The target is a DUF4291 domain-containing protein from Paenibacillus.

Target sequence: MKRVPTYKGFYAKYTDRYVTVYQAFNHLIADEIMDKKTFGPSFKLDRMTWIKPSFLWMMHRSGWGSKNDQERILSIDLSREGFDYILSKAVLTKYKPKIHGSSAEWKAMLSESDVVCQWDPDRDIYGNKLDRRAIQLGLRGEAVQKYVNDWIHTINDITDMVHDCKRQISHGSFNSDLLPVEREYHTN

The binder is a nanobody (VHH), starting from this sequence: QVQLVESGGGMVQPGGSLRLSCAASGFDFDDYYMSWVRRAPGKGPEWVSTISQVGVYISYADSVKGRFTISRDNAKNTLYLQMNSLKPEDTALYYCTAAEEDTGQSGGLAADYWGQGTQVTVSS

Predicted starting complex, target first:
């Protein structure tokens, strides 16, 4: 079963051609990416890497760039085709009998997949859970290779903007125009 | 009310073995990536190993590959680290950590929850 785990919608910033996802890295990895305009030698191709379409989920996860080894926040524009392929391959990291059949079948699907996904409550600017969901997509193996080499269009270091947002929130002067404009994601 | 409690540390000679355990409570254990992180005297934290929610994906720092084995028992909410062929440079305080995703691409140290640690000392 390789269907997108679809009974939950999610929001993302996207155009007809690109979908924006976020990752947080330490300074070493991020500096190499920004210098080379692509992933450098400190990034481990043999490790699973997670991409996240929800900006505020990424902020919740990274503590607005305050957590160790998540100090740098990157905005990464992926081709729509690449992102939709990732969705089509994703296997849930959680067993759902109605989707997977037996637990053994699910574990086999999970171990064979290059893409996994996890659903969490999306977050507001204060970290409170929303009713809407955020998807996290884990890439490994061939999917990481394609991600790094084929699907990325643009990488931006948005760490300064993230810090500005957090400062404004802390001072009660938050300008919501700083947030990316997200809408419900629909595949092509 | 989240608790991560490590045990199984101790003194051992080079070449010896230890098995660390981490008992978890106060959160949905099987929704979390679990990791071991160690801190040697006078040094910063060093990521050791990570295991995914159900144990399908496992990774190790190069310095421990082939010697250490991470595992988990979700029915018992317990994380393990089997450490074989121990070396003096493995001497450290070993922490159990939990995060909602694999933190290894981010340098291995971003975690939501940390235990107090258990001491491992390798000396002749």
């Amino acid at each position: 079963m390789k269907r997108v785990p679809t009974y939950k919608g999610f929001y993302a910033k996207y155009t007809d051609r690109y979908v924006t996802v976020y990752q947080a890295f330490n300074h070493l990895i991020a500096d190499e990416i920004m210098d080379k305009k692509t992933f450098g030698p400190s990034f481990k191709l043999d490790r699973m890497t997670w991409i996240k379409p929800s900006f505020l989920w990424m902020m919740h996860r990274s503590g607005w760039g305050s957590k160790n080894d998540q100090e740098r926040i990157l905005s990464i524009d992926l081709s729509r085709e690449g992102f939709d392929y990732i969705l089509s391959k994703a296997v849930l990291t959680k067993y759902k009998p109605k989707i997977h059949g037996s637990s053994a079948e699910w574990k086999a699907m999970l171990s064979e997949s290059d893409v996994v996904c996890q659903w969490d409550p999306d977050r507001d600017i204060y970290g409170n859970k929303l009713d809407r969901r955020a998807i996290q997509l884990g890439l490994r193996g061939e999917a990481v290779q394609k991600y790094v080499n084929d699907w990325i269009h643009t990488i931006n270091d948005i760490t300064d903007m993230v810090h500005d947002c957090k400062r404004q929130i802390s001072h009660g002067s938050f300008n919501s125009d700083l947030l990316p404009v997200e809408r419900e994601y629909h595949t092509n | 009310q989240v608790q991560l409690v490590e045990s199984g540390g101790g003194m051992v000679q080079p070449g010896g073995s230890l098995r660390l355990s981490c008992a978890a409570s106060g959160f949905d254990f099987d929704d979390y990536y679990m990791s071991w992180v160690r801190r040697a005297p006078g040094k910063g934290p060093e990521w050791v190993s990570t295991i995914s929610q159900v144990g399908v994906y496992i990774s190790y720092a190069d310095s421990v590959k082939g010697r250490f084995t991470i595992s988990r028992d979700n029915a018992k909410n317990t994380l393990y680290l089997q450490m074989n062929s121990l070396k003096p440079e493995d001497t450290a305080l070993y922490y159990c950590t939990a995060a909602e995703e694999d933190t290894g691409q981010s340098g291995g140290l971003a975690a939501d929850y940390w235990g107090q640690g258990t001491q491992v000392t390798v000396s002749s």

The target's site spans strands (W50, K52, Q118), helices (R61, W106, L110) and loops (K44, R47, D69, K94). Numbering is sequential along each chain and follows no antibody scheme. None of these binders has been made or tested, and both structures and binding effects are computed.

## Mutant 1: position 106

When it comes to S to F at position 106, in CDR3, predicted binding stays about where it was. Serine hydrogen-bonds to the backbone of target A24 and D69. Phenylalanine instead lies against target A24, F25, N26, I29 and D69, while binder Q105 loses contacts. The gains and losses may cancel.

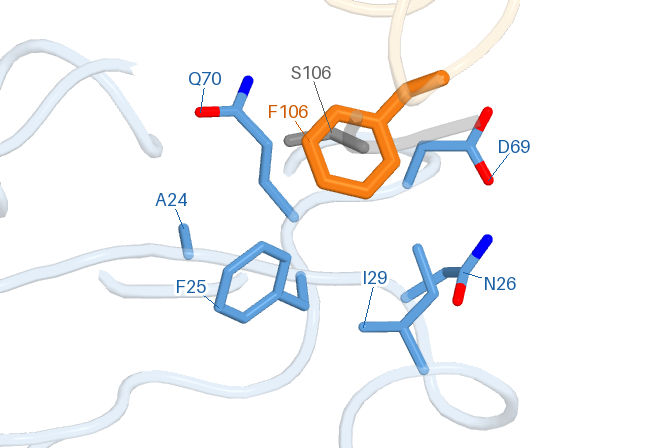
S (gray) to F (orange) at position 106, with target residues including A24, F25 and D69 in blue. Throughout, dashed lines are the polar contacts of just the one model drawn; only those that persist from model to model count as bonds in the text.

## Mutant 2: position 107

With G to L at position 107, in CDR3, modelled binding holds steady. Glycine only grazes target N26 and D69, whereas leucine rests on target R47. Losses elsewhere, including binder Q53's hydrogen bond to target Q118, may offset that gain.

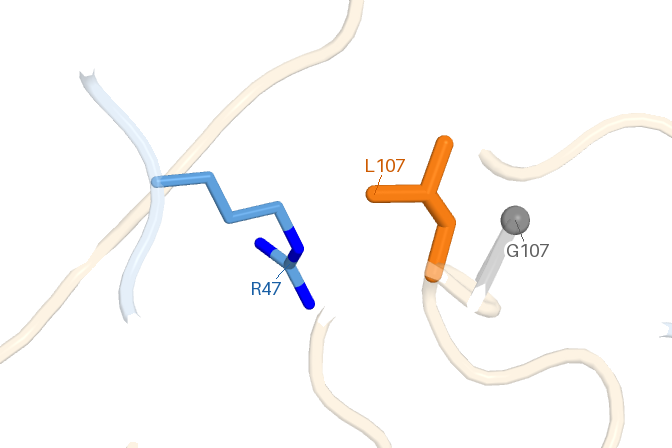
G to L at position 107 beside target R47, with the old binder overlaid on the new pose.

## Mutant 3: position 109

The mutant with L to F at position 109, in CDR3, roughly maintains its predicted affinity. Leucine touches target D69 and hydrogen-bonds to it through the binder's backbone. Phenylalanine hardly reaches it, which suggests these contacts are dispensable.

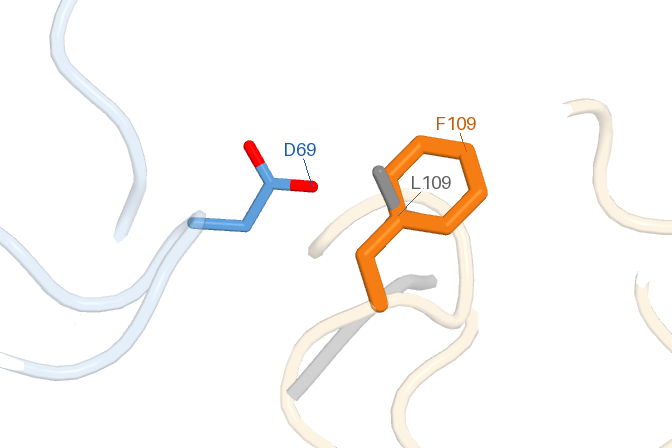
L to F at position 109, with target D69.

## Mutant 4: position 33

Now, for Y to W at position 33, in CDR1, predicted binding gets far better. Tyrosine sits against target W50. Tryptophan keeps that contact, reaches target T93 and hydrogen-bonds to target Q118, while binder Q53 gains a hydrogen bond to T93. The larger indole ring, with its NH donor, probably fits this partly aromatic, partly polar patch well enough to outweigh the lost salt bridge between binder D102 and target R47. This mutant succeeds the starting design as the baseline, on which subsequent replacements are made and judged.

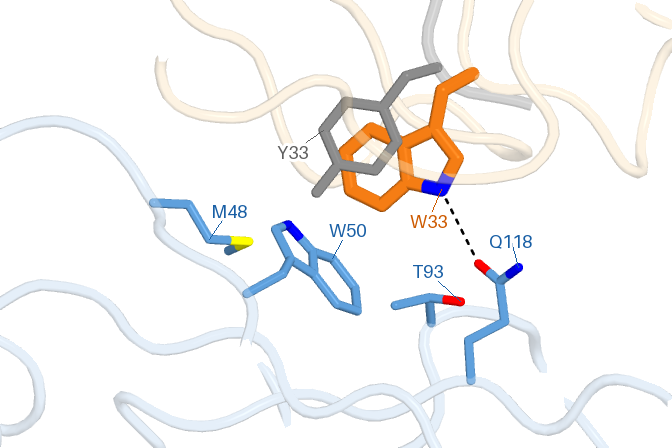
Y to W at position 33, with target M48, W50, T93 and Q118.

## Mutant 5: position 104

With G to Q at position 104, in CDR3, computed binding holds steady. Both residues hydrogen-bond through their backbone to target R47. Glutamine adds packing against target R47 and M48, but binder Y57 leaves target L110 and V116, perhaps an even trade.

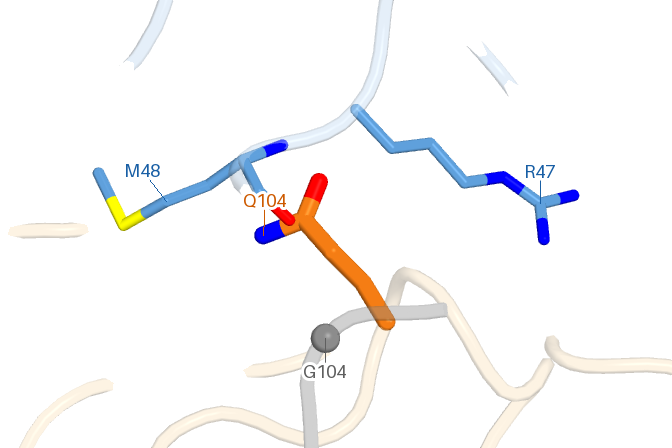
G to Q at position 104, with target R47 and M48.

## Mutant 6: position 101

The mutant carrying E to D at position 101, in CDR3, keeps about the same predicted affinity. The shorter acid preserves the salt bridges to target K52 and R61, so side-chain length seems to matter little.

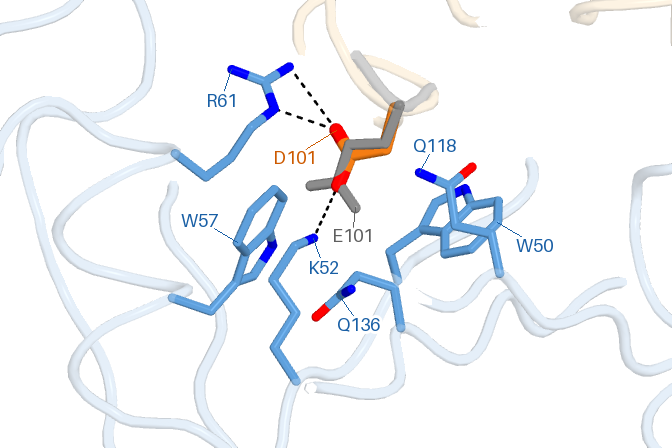
E to D at position 101, with target W50, K52 and R61.

## Mutant 7: position 105

When it comes to Q to I at position 105, in CDR3, predicted binding gets far worse. Both side chains nestle among target F25, I29, F43 and K44, and isoleucine also meets R47. However, it cannot reproduce glutamine's hydrogen bond to the K44 backbone, and binder E100 also loses one to target H60. The likely lesson is that a largely hydrophobic pocket can still need a polar partner for its backbone.

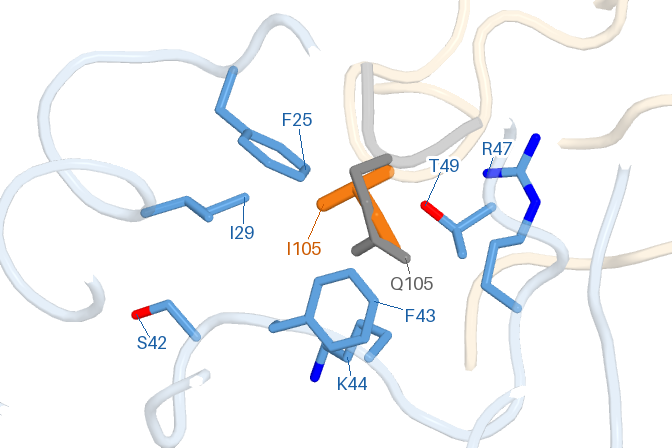
Q to I at position 105, with target F25, I29, F43 and K44.

## Mutant 8: position 104

With G to L at position 104, modelled binding weakens. Glycine's backbone hydrogen bond to target R47 disappears, and leucine only brushes R47 and M48. Unlike glutamine, it apparently gives up the bond with no packing in return.

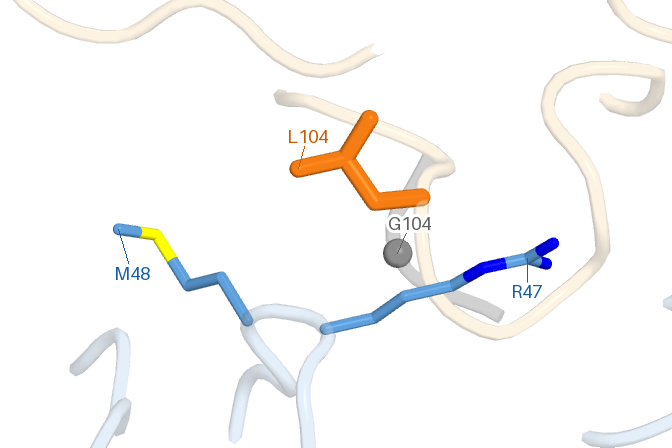
G to L at position 104, with target R47 and M48.

## Mutant 9: position 106

The mutant with S to G at position 106 has essentially unchanged predicted affinity. In the baseline, serine hydrogen-bonds to target Q70 and the D69 backbone. Glycine scarcely contacts D69, so those bonds appear to contribute little.

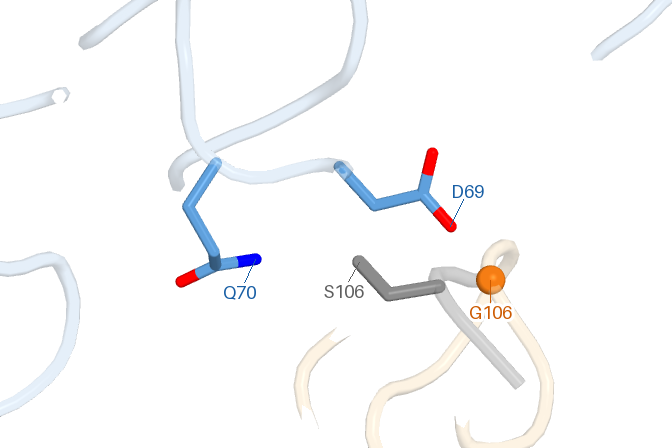
S to G at position 106, with target D69 and Q70.

## Mutant 10: position 106

Now, for S to H at position 106, predicted binding gets worse. Histidine drops serine's bond to target Q70, bonds to the backbone of target A24 and D69, and leans on target F25. Binder Q105 meanwhile loses contact with target F25 and I29. Histidine may disturb this neighbour, but the tolerated phenylalanine also costs Q105 contacts, so the explanation is incomplete.

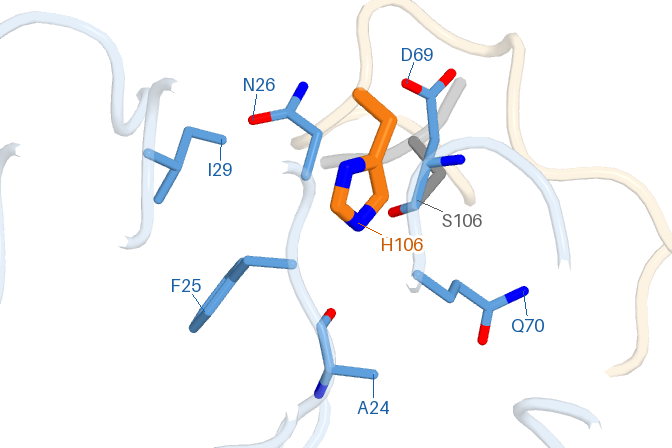
S to H at position 106, with target A24, F25, I29 and D69.

## Mutant 11: position 54

With V to E at position 54, in CDR2, predicted binding improves. Valine contacts only target W106, while glutamate lies against both W106 and K94. No salt bridge appears, but a negative charge near that lysine is plausibly favorable. Although binder G104 loses its backbone bond to target R47, this mutant becomes the baseline.

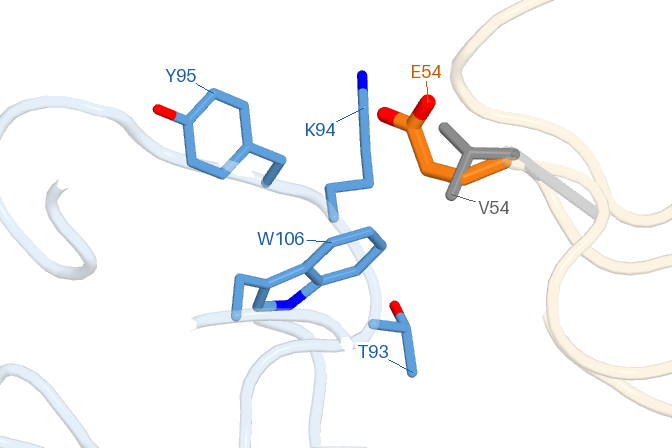
V to E at position 54, with target K94, Y95 and W106.

## Mutant 12: position 56

The mutant bearing V to I at position 56, in CDR2, roughly maintains its computed affinity. Valine touches target W106 and L110, and isoleucine keeps only W106. The extra carbon seems to offer no net benefit.

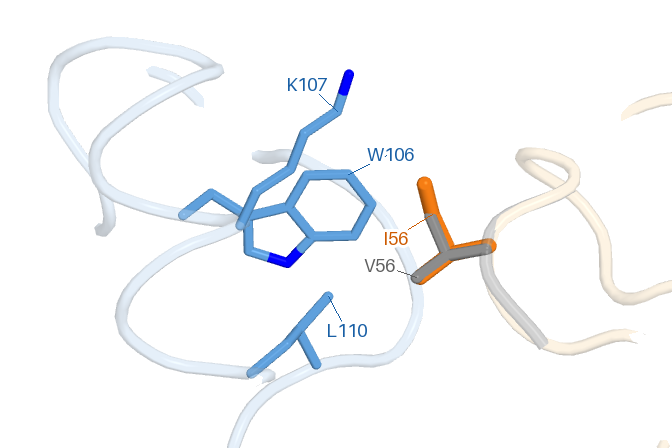
V to I at position 56, with target W106, K107 and L110.

## Mutant 13: position 30

As for D to S at position 30, in CDR1, predicted binding stays about level. Either residue merely skims target K94, probably too loosely for the charge to matter.

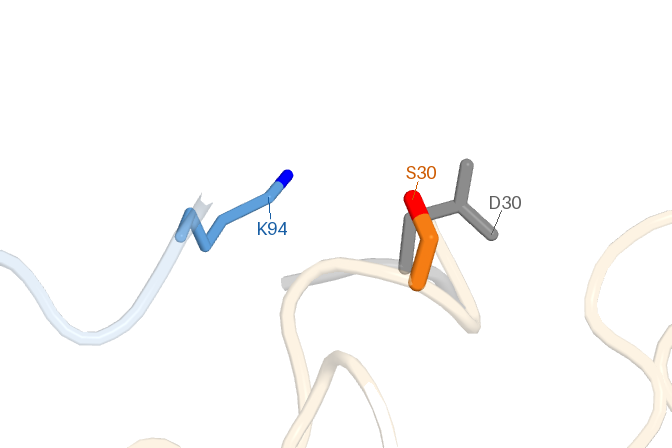
D to S at position 30, with target K94.

## Mutant 14: position 101

With E to Y at position 101, modelled binding holds steady. The salt bridges to target K52 and R61 give way to ring packing against target W57 and R61. Binder D102 also gains a hydrogen bond to target W50, and binder E100 no longer sits near the like-charged target D120. Together these changes may compensate.

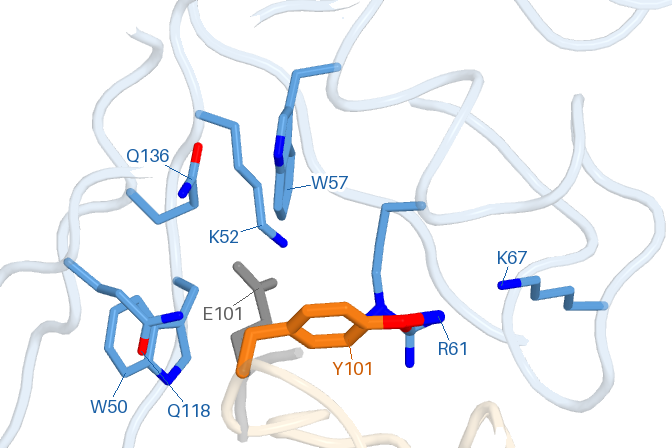
E to Y at position 101, with target K52, W57 and R61.

## Mutant 15: position 54

The mutant with E to R at position 54 has lower predicted affinity. Arginine loses glutamate's packing against target K94 and W106 and puts a positive charge beside the lysine. Repulsion is a likely cause, consistent with glutamate outperforming neutral valine.

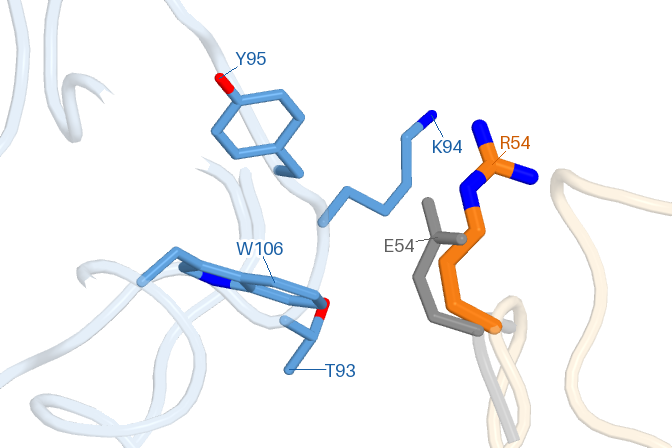
E to R at position 54, with target K94 and W106.

## Mutant 16: position 104

When it comes to G to S at position 104, predicted binding gets better. The baseline's glycine makes only glancing contact with target R47 and M48. Serine settles against R47 and restores the backbone hydrogen bond to it. Binder W33 and D102 also reach M48, and binder E54 bonds to the backbone of target Y95. A small polar residue may seat the loop better than glutamine or leucine, though those were tried on an earlier baseline. This mutant becomes the baseline.

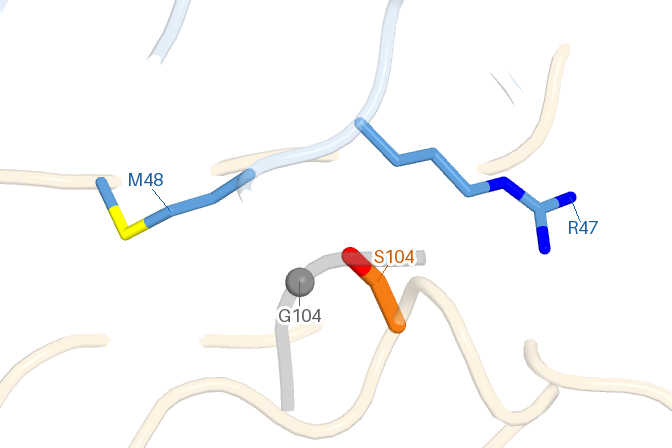
G to S at position 104 beside target R47 and M48, with the old binder overlaid on the new pose.

## Mutant 17: position 28

With D to T at position 28, in CDR1, computed binding holds steady. Neither residue has a lasting contact with the target, which probably explains the indifference.

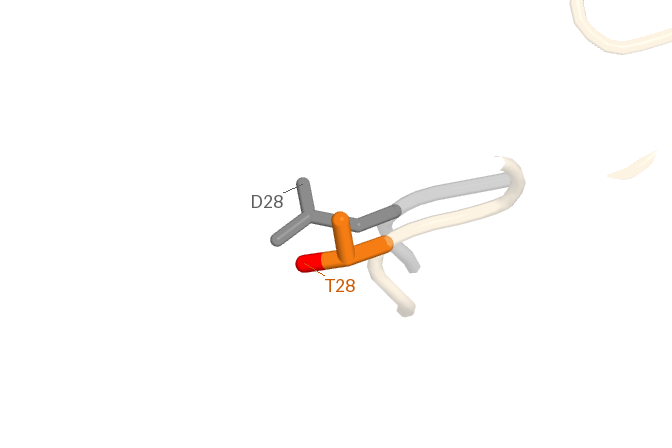
D to T at position 28, with no target residue near enough to draw.

## What the target wants

The best design is mutant 16, which carries Y to W at position 33, V to E at position 54 and G to S at position 104. It is predicted to bind far better than the start, and its interface is modelled with confidence.

Final sequence: QVQLVESGGGMVQPGGSLRLSCAASGFDFDDYWMSWVRRAPGKGPEWVSTISQEGVYISYADSVKGRFTISRDNAKNTLYLQMNSLKPEDTALYYCTAAEEDTSQSGGLAADYWGQGTQVTVSS

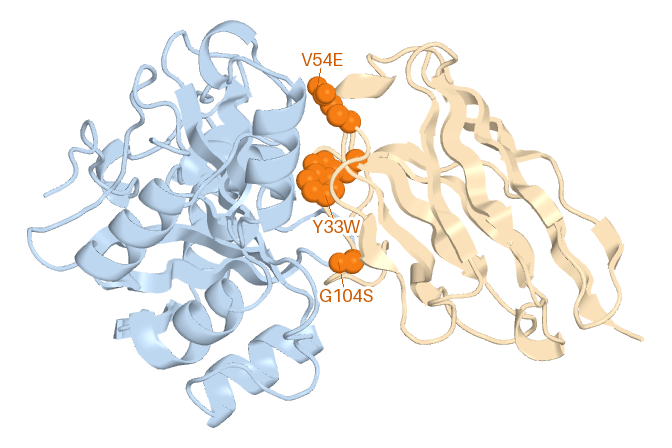
The final complex, with the target pale blue, the binder pale orange and side chains that differ from the start as orange spheres.

The predictions most strongly favor tryptophan at binder position 33, covering target W50 and bonding to Q118, and glutamine at 105, bonding to the target's K44 backbone. They also favor an acidic side chain at 54, near target K94, and a small polar one at 104, against target R47. Binder D31 and D112 supply salt bridges in the model, but neither is varied here.

Binder position 101 accepts either acid or tyrosine, and the replacements tried at 28, 30, 56, 107 and 109 change predicted binding little. The predictions argue against hydrophobic isoleucine at 105, leucine at 104, histidine at 106 and a positive charge at 54.